A nanobody against a sulfatase-modifying factor enzyme-like protein

The surface this nanobody covers is a patchwork of loops and helices, where aromatic rings and leucines lie among charged and polar side chains. It belongs to a sulfatase-modifying factor enzyme-like domain-containing protein from Actinomycetes.

Target sequence: MVDVPAGRALIGTPDGEVDELHRDAEQFGVQRSWVQKECPRHPVQLAAFRLAVYPVTNAEYAVFLADTGHNELPSGWSYGRFAPSAANHPVHTVTADSADAYAAWLSGRTGRRFRLPTEQEWEYAAGGPEGPRYPWGGDWRAEAANTLESGLLMTSPVGVFPQGRAWCGALDLAGNVEEYTSSTYRPYPGGELVEDDLYLRMGAYRIARGGAFNRFRDLARCQRRHGPYPRSLYAMGFRLAEDVPPHGEG

Starting nanobody: EVQLVESGGGVVQPGGSLRLSCAASGFTYSPAMVYWYRQAAGIERELIASISSADDIDYVDSVKGRFTISRDNSENTMYLQMNSLRAEDTGLYYCAAAYLGRDVPGAIFDPYWGQGTLVTVSS

Computed backbone of the complex, before any changes:
Amino acid sequence: MVDVPAGRALIGTPDGEVDELHRDAEQFGVQRSWVQKECPRHPVQLAAFRLAVYPVTNAEYAVFLADTGHNELPSGWSYGRFAPSAANHPVHTVTADSADAYAAWLSGRTGRRFRLPTEQEWEYAAGGPEGPRYPWGGDWRAEAANTLESGLLMTSPVGVFPQGRAWCGALDLAGNVEEYTSSTYRPYPGGELVEDDLYLRMGAYRIARGGAFNRFRDLARCQRRHGPYPRSLYAMGFRLAEDVPPHGEG
Amino acid sequence: EVQLVESGGGVVQPGGSLRLSCAASGFTYSPAMVYWYRQAAGIERELIASISSADDIDYVDSVKGRFTISRDNSENTMYLQMNSLRAEDTGLYYCAAAYLGRDVPGAIFDPYWGQGTLVTVSS
């Protein structure tokens, strides 16, 4: 776990950047309205919290399944199993409800207060106070994240992209697997509801962030708001956040 | 059925050139991303070049300035021009292509792979 300090986060994308971001991403089939979901940029005051350095791995998720008998298996596992070589790869093809169940199980097992991060917490952990497009800054860096541009075409072991380290010390916030948050899609304050194909199909869906090995760099921008689709196409996983106990005065 | 077929491999002397082709069939539109990989004996497959549908190109450092990736959308064919070949360039060369899915916004179909074409650089 890393500590993410309390602070004023700049969340989302300025309206004036939408045309440029869409132009860069339209080669990947990105619609302008999908970028509009990120608008407007607005301040959010966040309390301190802790965030896992990595997404939850296949090996860790398997312990949860064995301990609880939770009956929803990752749909990307063949015959209910992951390859031994992928034990330290992030788990994916799970639902947001199963991610919540994992967090609740681990909280009960450890006596700690684990949960999924909110989308604001996730974005702040990834970009910090200045809100750059990627955890490492404003420009795409092909060596920094496992996206389609890497050409790996599969998940990677957690944490093997050190150039993608966020300001808070977390790794793999860009790429590898998309990560569920605890947040449900709503327009930001002053923004408009975007009724795109995802919204029409799924309703007020669970927000996922960070892009994945099978998605282009545009989905790995810190501000990109996404959500679940049929599991066979989307590599959706998660990481844990933890509440920080209140500090006494002084 | 989508197929990628590589061609243009062969035996060449150090300092020589080869042009690899990757012909795609079974799609009516161009891929969003094309990759070239190589695999030398006993080594894991290595990405060496990529090109997007908007001609965003990237190379691994070991081939920069020597190899050129390109595409001809009218022929549905992608190319790798290899110049100043070295012995360490010997290996099996694959192309792969990722196509945008029409049924899921912004999603990619699983990549399609060619079977490979052998390049041998020896004196």
């Amino acid at each position: 776990m890393v500590d993410v300090p309390a602070g004023r986060a700049l969340i989302g994308t300025p309206d004036g950047e939408v045309d440029e971001l869409h132009r860069d991403a339209e080669q990947f089939g990105v619609q302008r309205s999908w970028v509009q979901k990120e608008c407007p940029r607005h301040p959010v005051q966040l309390a301190a919290f802790r965030l896992a350095v990595y997404p939850v791995t296949n090996a860790e998720y398997a312990v949860f399944l064995a301990d609880t008998g939770h009956n929803e298996l990752p749909s990307g596992w063949s015959y209910g199993r992951f390859a031994p070589s992928a034990a330290n790869h992030p788990v994916h093809t799970v639902t947001a409800d199963s991610a919540d169940a994992y967090a609740a199980w681990l909280s009960g097992r450890t006596g700690r207060r684990f949960r999924l991060p909110t989308e604001q917490e996730w974005e702040y952990a990834a970009g910090g106070p200045e809100g750059p497009r990627y955890p490492w800054g404003g420009d795409w860096r092909a060596e920094a994240a496992n996206t389609l541009e890497s050409g790996l075409l599969m998940t990677s072991p957690v944490g093997v992209f050190p150039q993608g380290r966020a300001w808070c010390g977390a790794l793999d916030l860009a790429g590898n697997v998309e990560e569920y948050t605890s947040s449900t899609y709503r327009p930001y304050p002053g923004g408009e509801l975007v009724e795109d194909d995802l919204y029409l199909r799924m309703g007020a869906y669970r927000i996922a962030r960070g892009g994945a090995f099978n998605r282009f760099r545009d989905l790995a921008r810190c501000q990109r708001r996404h959500g679940p689709y049929p599991r066979s196409l989307y590599a959706m996983g998660f990481r844990l956040a933890e509440d920080v106990p209140p500090h006494g005065e002084g | 059925e989508v197929q990628l077929v590589e061609s243009g491999g062969g035996v060449v002397q150090p300092g020589g050139s080869l042009r690899l082709s990757c012909a795609a069939s079974g799609f009516t539109y161009s891929p969003a991303m094309v990759y070239w990989y190589r695999q030398a004996a006993g080594i894991e497959r290595e990405l060496i070049a990529s090109i997007s549908s908007a001609d965003d190109i990237d190379y691994v450092d070991s081939v920069k300035g020597r190899f050129t990736i390109s595409r001809d959308n009218s022929e549905n064919t992608m190319y790798l021009q290899m110049n100043s070949l070295r012995a360490e360039d010997t290996g099996l060369y694959y192309c792969a292509a990722a196509y945008l899915g029409r049924d899921v916004p912004g999603a990619i179909f699983d990549p399609y792979w060619g079977q490979g074409t052998l390049v041998t650089v020896s004196s």

Residues are numbered sequentially along each chain, with no antibody scheme, and CDR1, CDR2 and CDR3 are the nanobody's binding loops. All structures and effects here come from computation, and none from experiment. Each mutant is built from, and compared with, the working design, meaning the best one so far.

1. What does changing alanine 107 to aspartate in CDR3 do? Prediction: Computed binding goes down. The binder's Ala107 only grazes the target's Arg215 and Tyr234, and with aspartate there the nanobody cannot be placed reliably. A nearby arginine might seem to invite a negative charge, but a carboxylate is costly to remove from water unless its partners are well aligned, which may be the trouble here. Alanine stays.

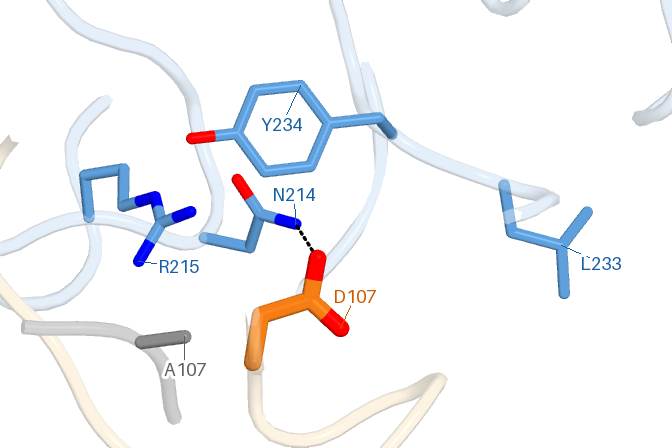
Alanine 107 to aspartate, with the old side chain in gray, the new one in orange, and target residues Asn214, Arg215, Leu233 and Tyr234 in blue. In every panel, a dashed line is a polar contact in that particular model; only those that persist from model to model count as bonds in the text.

2. How does tyrosine 35 to methionine in CDR1 fare? Prediction: It is a predicted loss. The binder's Tyr35 hydrogen bonds to the backbone of the target's Leu148 and rests against Gly151 and Leu153, whereas the mutant has no dependable modelled position. Methionine is hydrophobic but has neither the ring nor the hydroxyl, so it probably cannot do the same job. Tyrosine is kept.

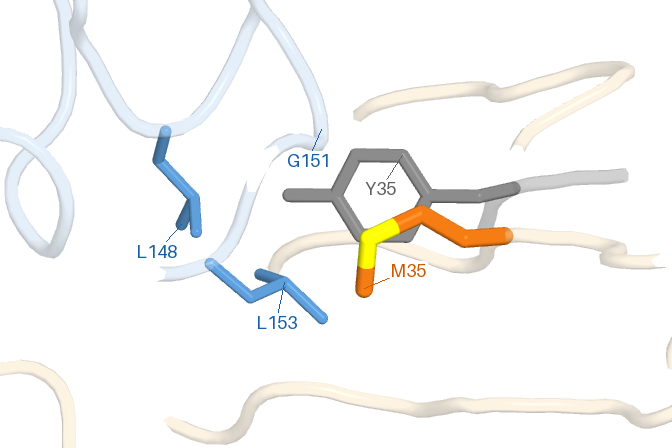
Tyrosine 35 to methionine, beside target residues Leu148, Gly151 and Leu153.

3. What if CDR3 takes leucine 100 to valine, glycine 106 to aspartate and isoleucine 108 to glutamine together? Prediction: Predicted binding is reduced. Beforehand, the backbone of Gly106 hydrogen bonds to the target's Arg215, while Leu100 brushes the target's Phe28 and Gly29, and Ile108 its Asn214. The mutant's contacts are uncertain. Adding a side chain at the glycine or making the loop more polar could disturb the fit, but no single edit can be blamed. All are dropped.

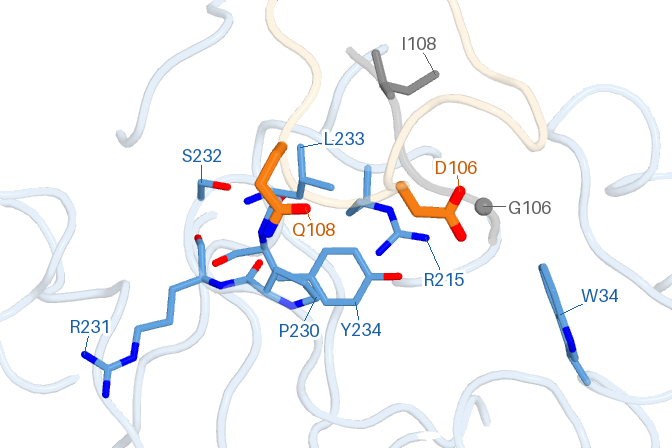
Isoleucine 108 to glutamine and glycine 106 to aspartate, overlaid on the earlier design's pose, with target residues including Trp34, Arg215 and Tyr234.

4. What comes of methionine 33 to isoleucine, alanine 54 to asparagine and proline 111 to arginine, one edit in each binding loop? Prediction: Computed binding falls. In the working design, Met33 lies against the target's Glu149 and Phe216, Ala54 against its Gln27, and Pro111 against its Leu153. No clear arrangement emerges for the mutant. Each edit reshapes a side chain that touches the target, so any of them could contribute, and none is kept.

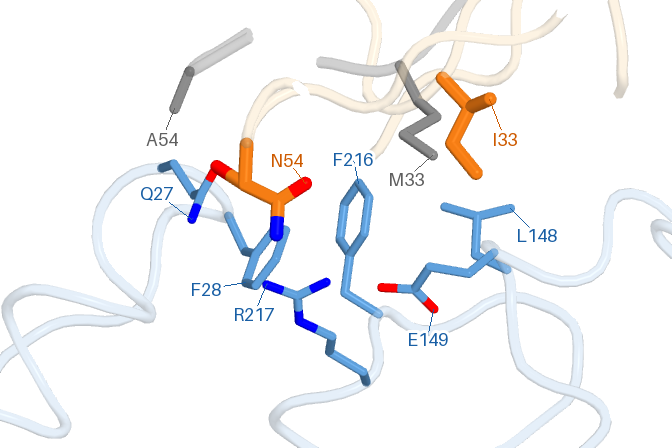
Methionine 33 to isoleucine and alanine 54 to asparagine, with target residues including Gln27, Glu149 and Phe216.

5. What is the effect of aspartate 58 to asparagine in CDR2? Prediction: This is a predicted gain. Either side chain only skims the target's Ala142. Elsewhere, the binder's Tyr37 loses its packing against target Gly151, and its Asp56 loses a hydrogen bond to target Gln27, so the contacts do not explain the result. One possibility is that removing a negative charge suits a stretch of the target that includes Glu143. Asn58 enters the working design.

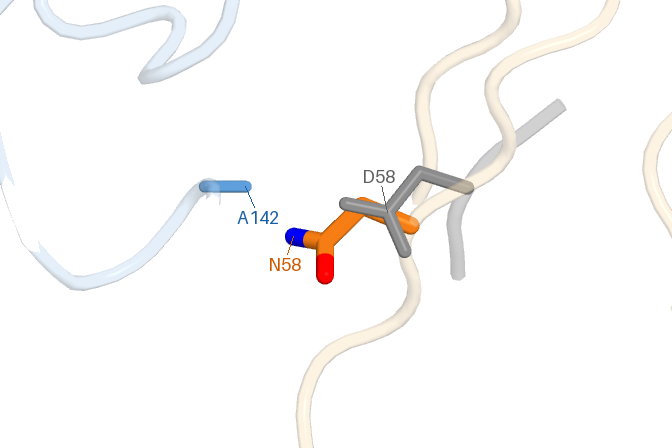
Aspartate 58 to asparagine, next to the target's Ala142.

6. How about isoleucine 108 to valine in CDR3? Prediction: Computed binding goes up. In the current working design, Ile108 sits against the target's Leu148 and Phe216, and valine keeps the same partners. Both side chains are branched and hydrophobic, but valine is one carbon smaller and may settle into this nonpolar patch more easily. Val108 is carried forward.

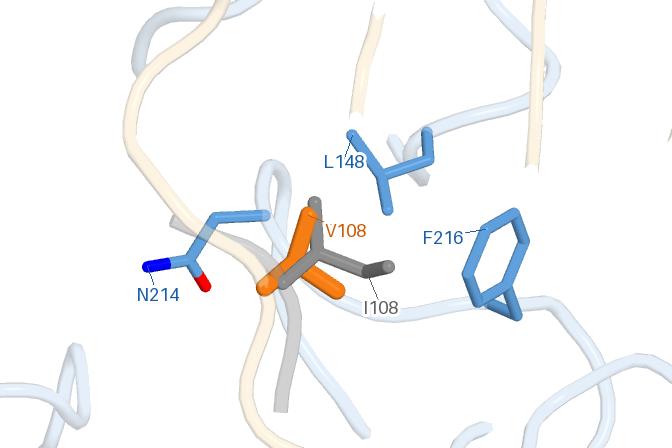
Isoleucine 108 to valine, with target residues Leu148, Asn214 and Phe216.

7. What happens with serine 52 to alanine, serine 53 to arginine and asparagine 58 to tryptophan, all in CDR2? Prediction: Predicted binding is improved. Position 52 gives up its hydrogen bond to the target's Gln27, leaving only light contact with Gln27 and Phe28, and the binder's Ala54 loses its backbone hydrogen bond and packing with that glutamine. In exchange, Arg53 presses against Gln27, which Ser53 hardly reaches. Trp58, like asparagine, just grazes the target's Ala142. The arginine's longer reach may offset the losses, though the edits' effects cannot be separated. All three join the working design.

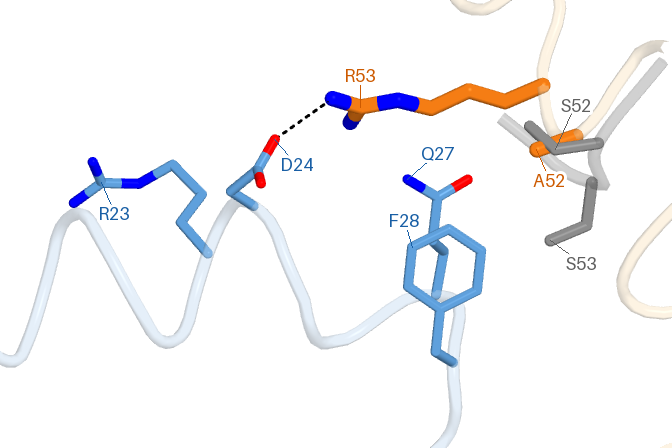
Serine 53 to arginine and serine 52 to alanine, with target residues Arg23, Asp24, Gln27 and Phe28.

8. What does methionine 33 to asparagine do in CDR1? Prediction: Computed binding drops sharply. Met33 nestles against the target's Glu149 and Phe216, and the mutant yields no trustworthy complex. Methionine's long, flexible side chain adapts well to an aromatic ring, whereas a short polar amide probably leaves that surface poorly covered. The working design keeps methionine.

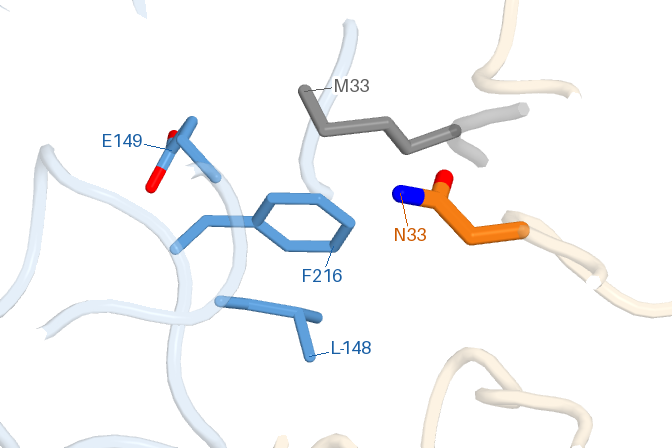
Methionine 33 to asparagine, with target residues Leu148, Glu149 and Phe216.

9. How does alanine 52 to methionine in CDR2 combine with valine 104 to alanine and alanine 107 to leucine in CDR3? Prediction: The result is a predicted loss. The larger side chains do find partners: Met52 meets the target's Phe28 and Phe216, while Leu107 meets its Gly29 and Trp34 and makes a backbone hydrogen bond to Arg215. But Ala104 loses the valine's hold on the target's Tyr229 and Tyr234. The binder's Pro105 also loses its contact with target Asp197 and its backbone hydrogen bond to Tyr234, and the bond from binder Asp56 to target Gln27, present again in the working design, disappears. The new packing apparently does not repay these losses, and the edits are set aside.

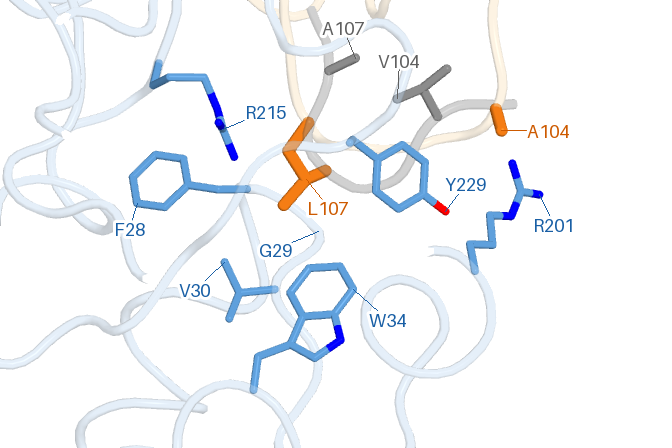
Alanine 107 to leucine and valine 104 to alanine, with target residues including Gly29, Trp34, Arg215 and Tyr229.

10. What follows from valine 108 to tryptophan in CDR3? Prediction: Predicted binding is greatly reduced. Val108 fits against the target's Leu148 and Phe216, while the mutant cannot be positioned with confidence. Since valine also outranks isoleucine here, limited room is the likely explanation, with tryptophan's double ring too bulky for the space. Valine remains.

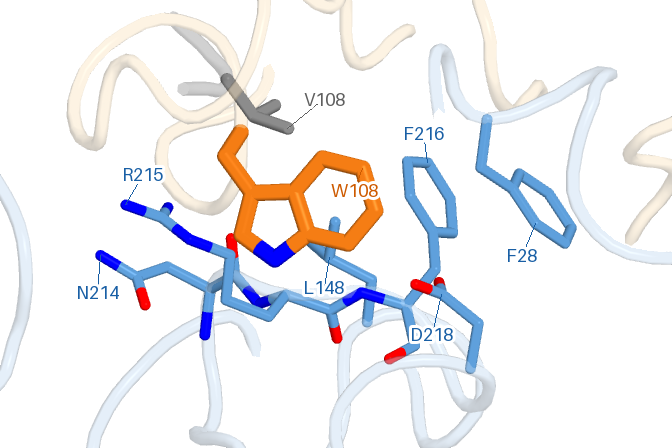
Valine 108 to tryptophan, overlaid on the earlier design's pose, with target residues including Leu148, Asn214 and Phe216.

11. What does proline 111 to arginine in CDR3 do on its own? Prediction: It brings a large predicted loss. Pro111 leans on the target's Leu153, and with arginine the nanobody's placement becomes uncertain. A compact nonpolar ring plausibly suits leucine better than a long charged chain does, and proline may also steady the loop. This edit could have contributed to the result of mutant 4, although that has a different background. Proline is retained.

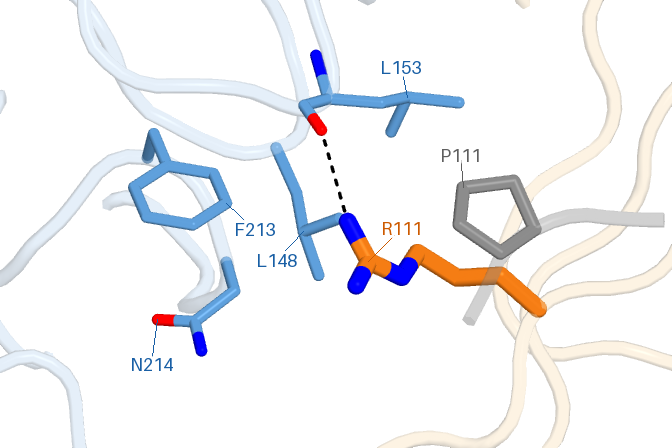
Proline 111 to arginine, with target residues Leu148, Leu153, Phe213 and Asn214.

12. Where does arginine 53 to asparagine in CDR2 lead? Prediction: Computed binding goes down steeply. Arg53 lies against the target's Gln27, and no reliable contacts can be assigned to its replacement. Asparagine could in principle hydrogen bond to glutamine, but it may be too short to reproduce the packing. It also removes a positive charge, so length need not be the whole story. Arginine stays.

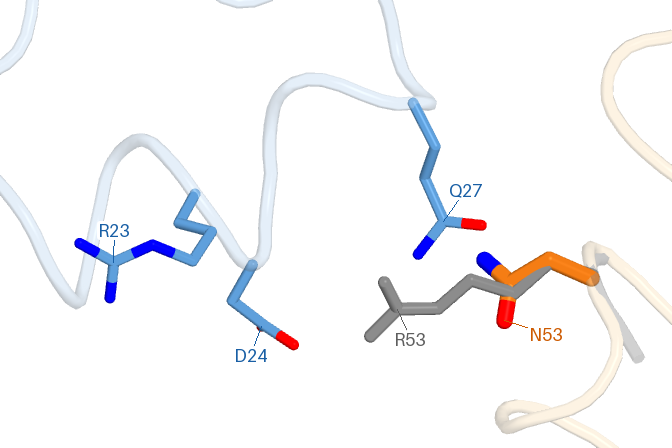
Arginine 53 to asparagine, overlaid on the earlier design's pose, with target residues Arg23, Asp24 and Gln27.

13. How does CDR3 respond to proline 105 to valine? Prediction: The predicted loss is large. Pro105 sits against the target's Trp34 and Asp197, and its backbone hydrogen bonds to Tyr234. The mutant has no well-defined binding position. Valine is similar in size and also nonpolar, which suggests that proline's ring and the backbone shape it imposes are what matter. The edit is not kept.

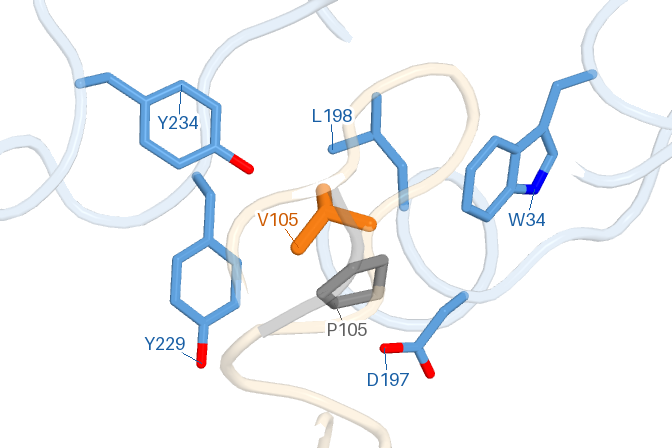
Proline 105 to valine, with target residues including Trp34, Asp197, Tyr229 and Tyr234.

14. What does glycine 101 to alanine change in CDR3? Prediction: Computed binding rises. Gly101 has no consistent contact with the target, while alanine lightly touches its Leu233. Further along the loop, the binder's Ala107 gains packing against the target's Leu233 and Tyr234. Alanine restricts the backbone more than glycine does, so the benefit may come indirectly, through a better seated loop. Ala101 is adopted.

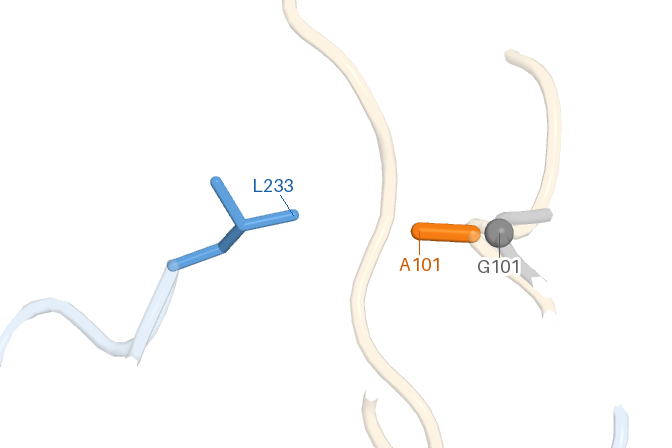
Glycine 101 to alanine, beside the target's Leu233.

Mutant 14 is the best design overall, with a confidently modelled interface and predicted binding far above that of the start. It carries serine 52 to alanine, serine 53 to arginine, aspartate 58 to tryptophan, glycine 101 to alanine and isoleucine 108 to valine.

Final nanobody: EVQLVESGGGVVQPGGSLRLSCAASGFTYSPAMVYWYRQAAGIERELIASIARADDIWYVDSVKGRFTISRDNSENTMYLQMNSLRAEDTGLYYCAAAYLARDVPGAVFDPYWGQGTLVTVSS

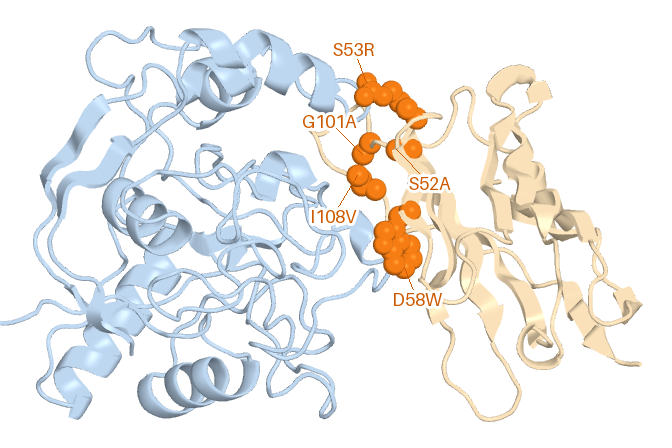
The whole final complex, with the target in pale blue, the binder in pale orange and the side chains that differ from the start as orange spheres.

For this target, the predictions favor closely fitted nonpolar side chains, supported by hydrogen bonds involving the backbone. The binder's Ala32, Met33 and Val108 cover the target's Phe216, with a flexible hydrophobic chain preferred at 33 and a small branched one at 108. The binder's Tyr35 and Tyr37 hydrogen bond to the target backbone at Leu148 and Gly151, while its Pro111 and Trp113 cover target Leu153.

In CDR3, the predictions favor Val104 and Pro105 against the target's aromatic patch of Trp34, Tyr229 and Tyr234, along with small residues nearby: alanine at 101 and 107, and glycine at 106. In CDR2, they favor the long Arg53 against target Gln27. Around it, binder Asp56 forms a salt bridge with target Arg217, and Ala52 and Trp58 meet the target's Phe28 and Ala142, though these three are not tested individually.

The predictions argue against short polar replacements at binder positions 33 and 53, methionine at 35, aspartate at 107, bulk at 108 and the tested replacements of either CDR3 proline. They also suggest caution about adding new packing at the expense of CDR3's contacts with the target's tyrosines.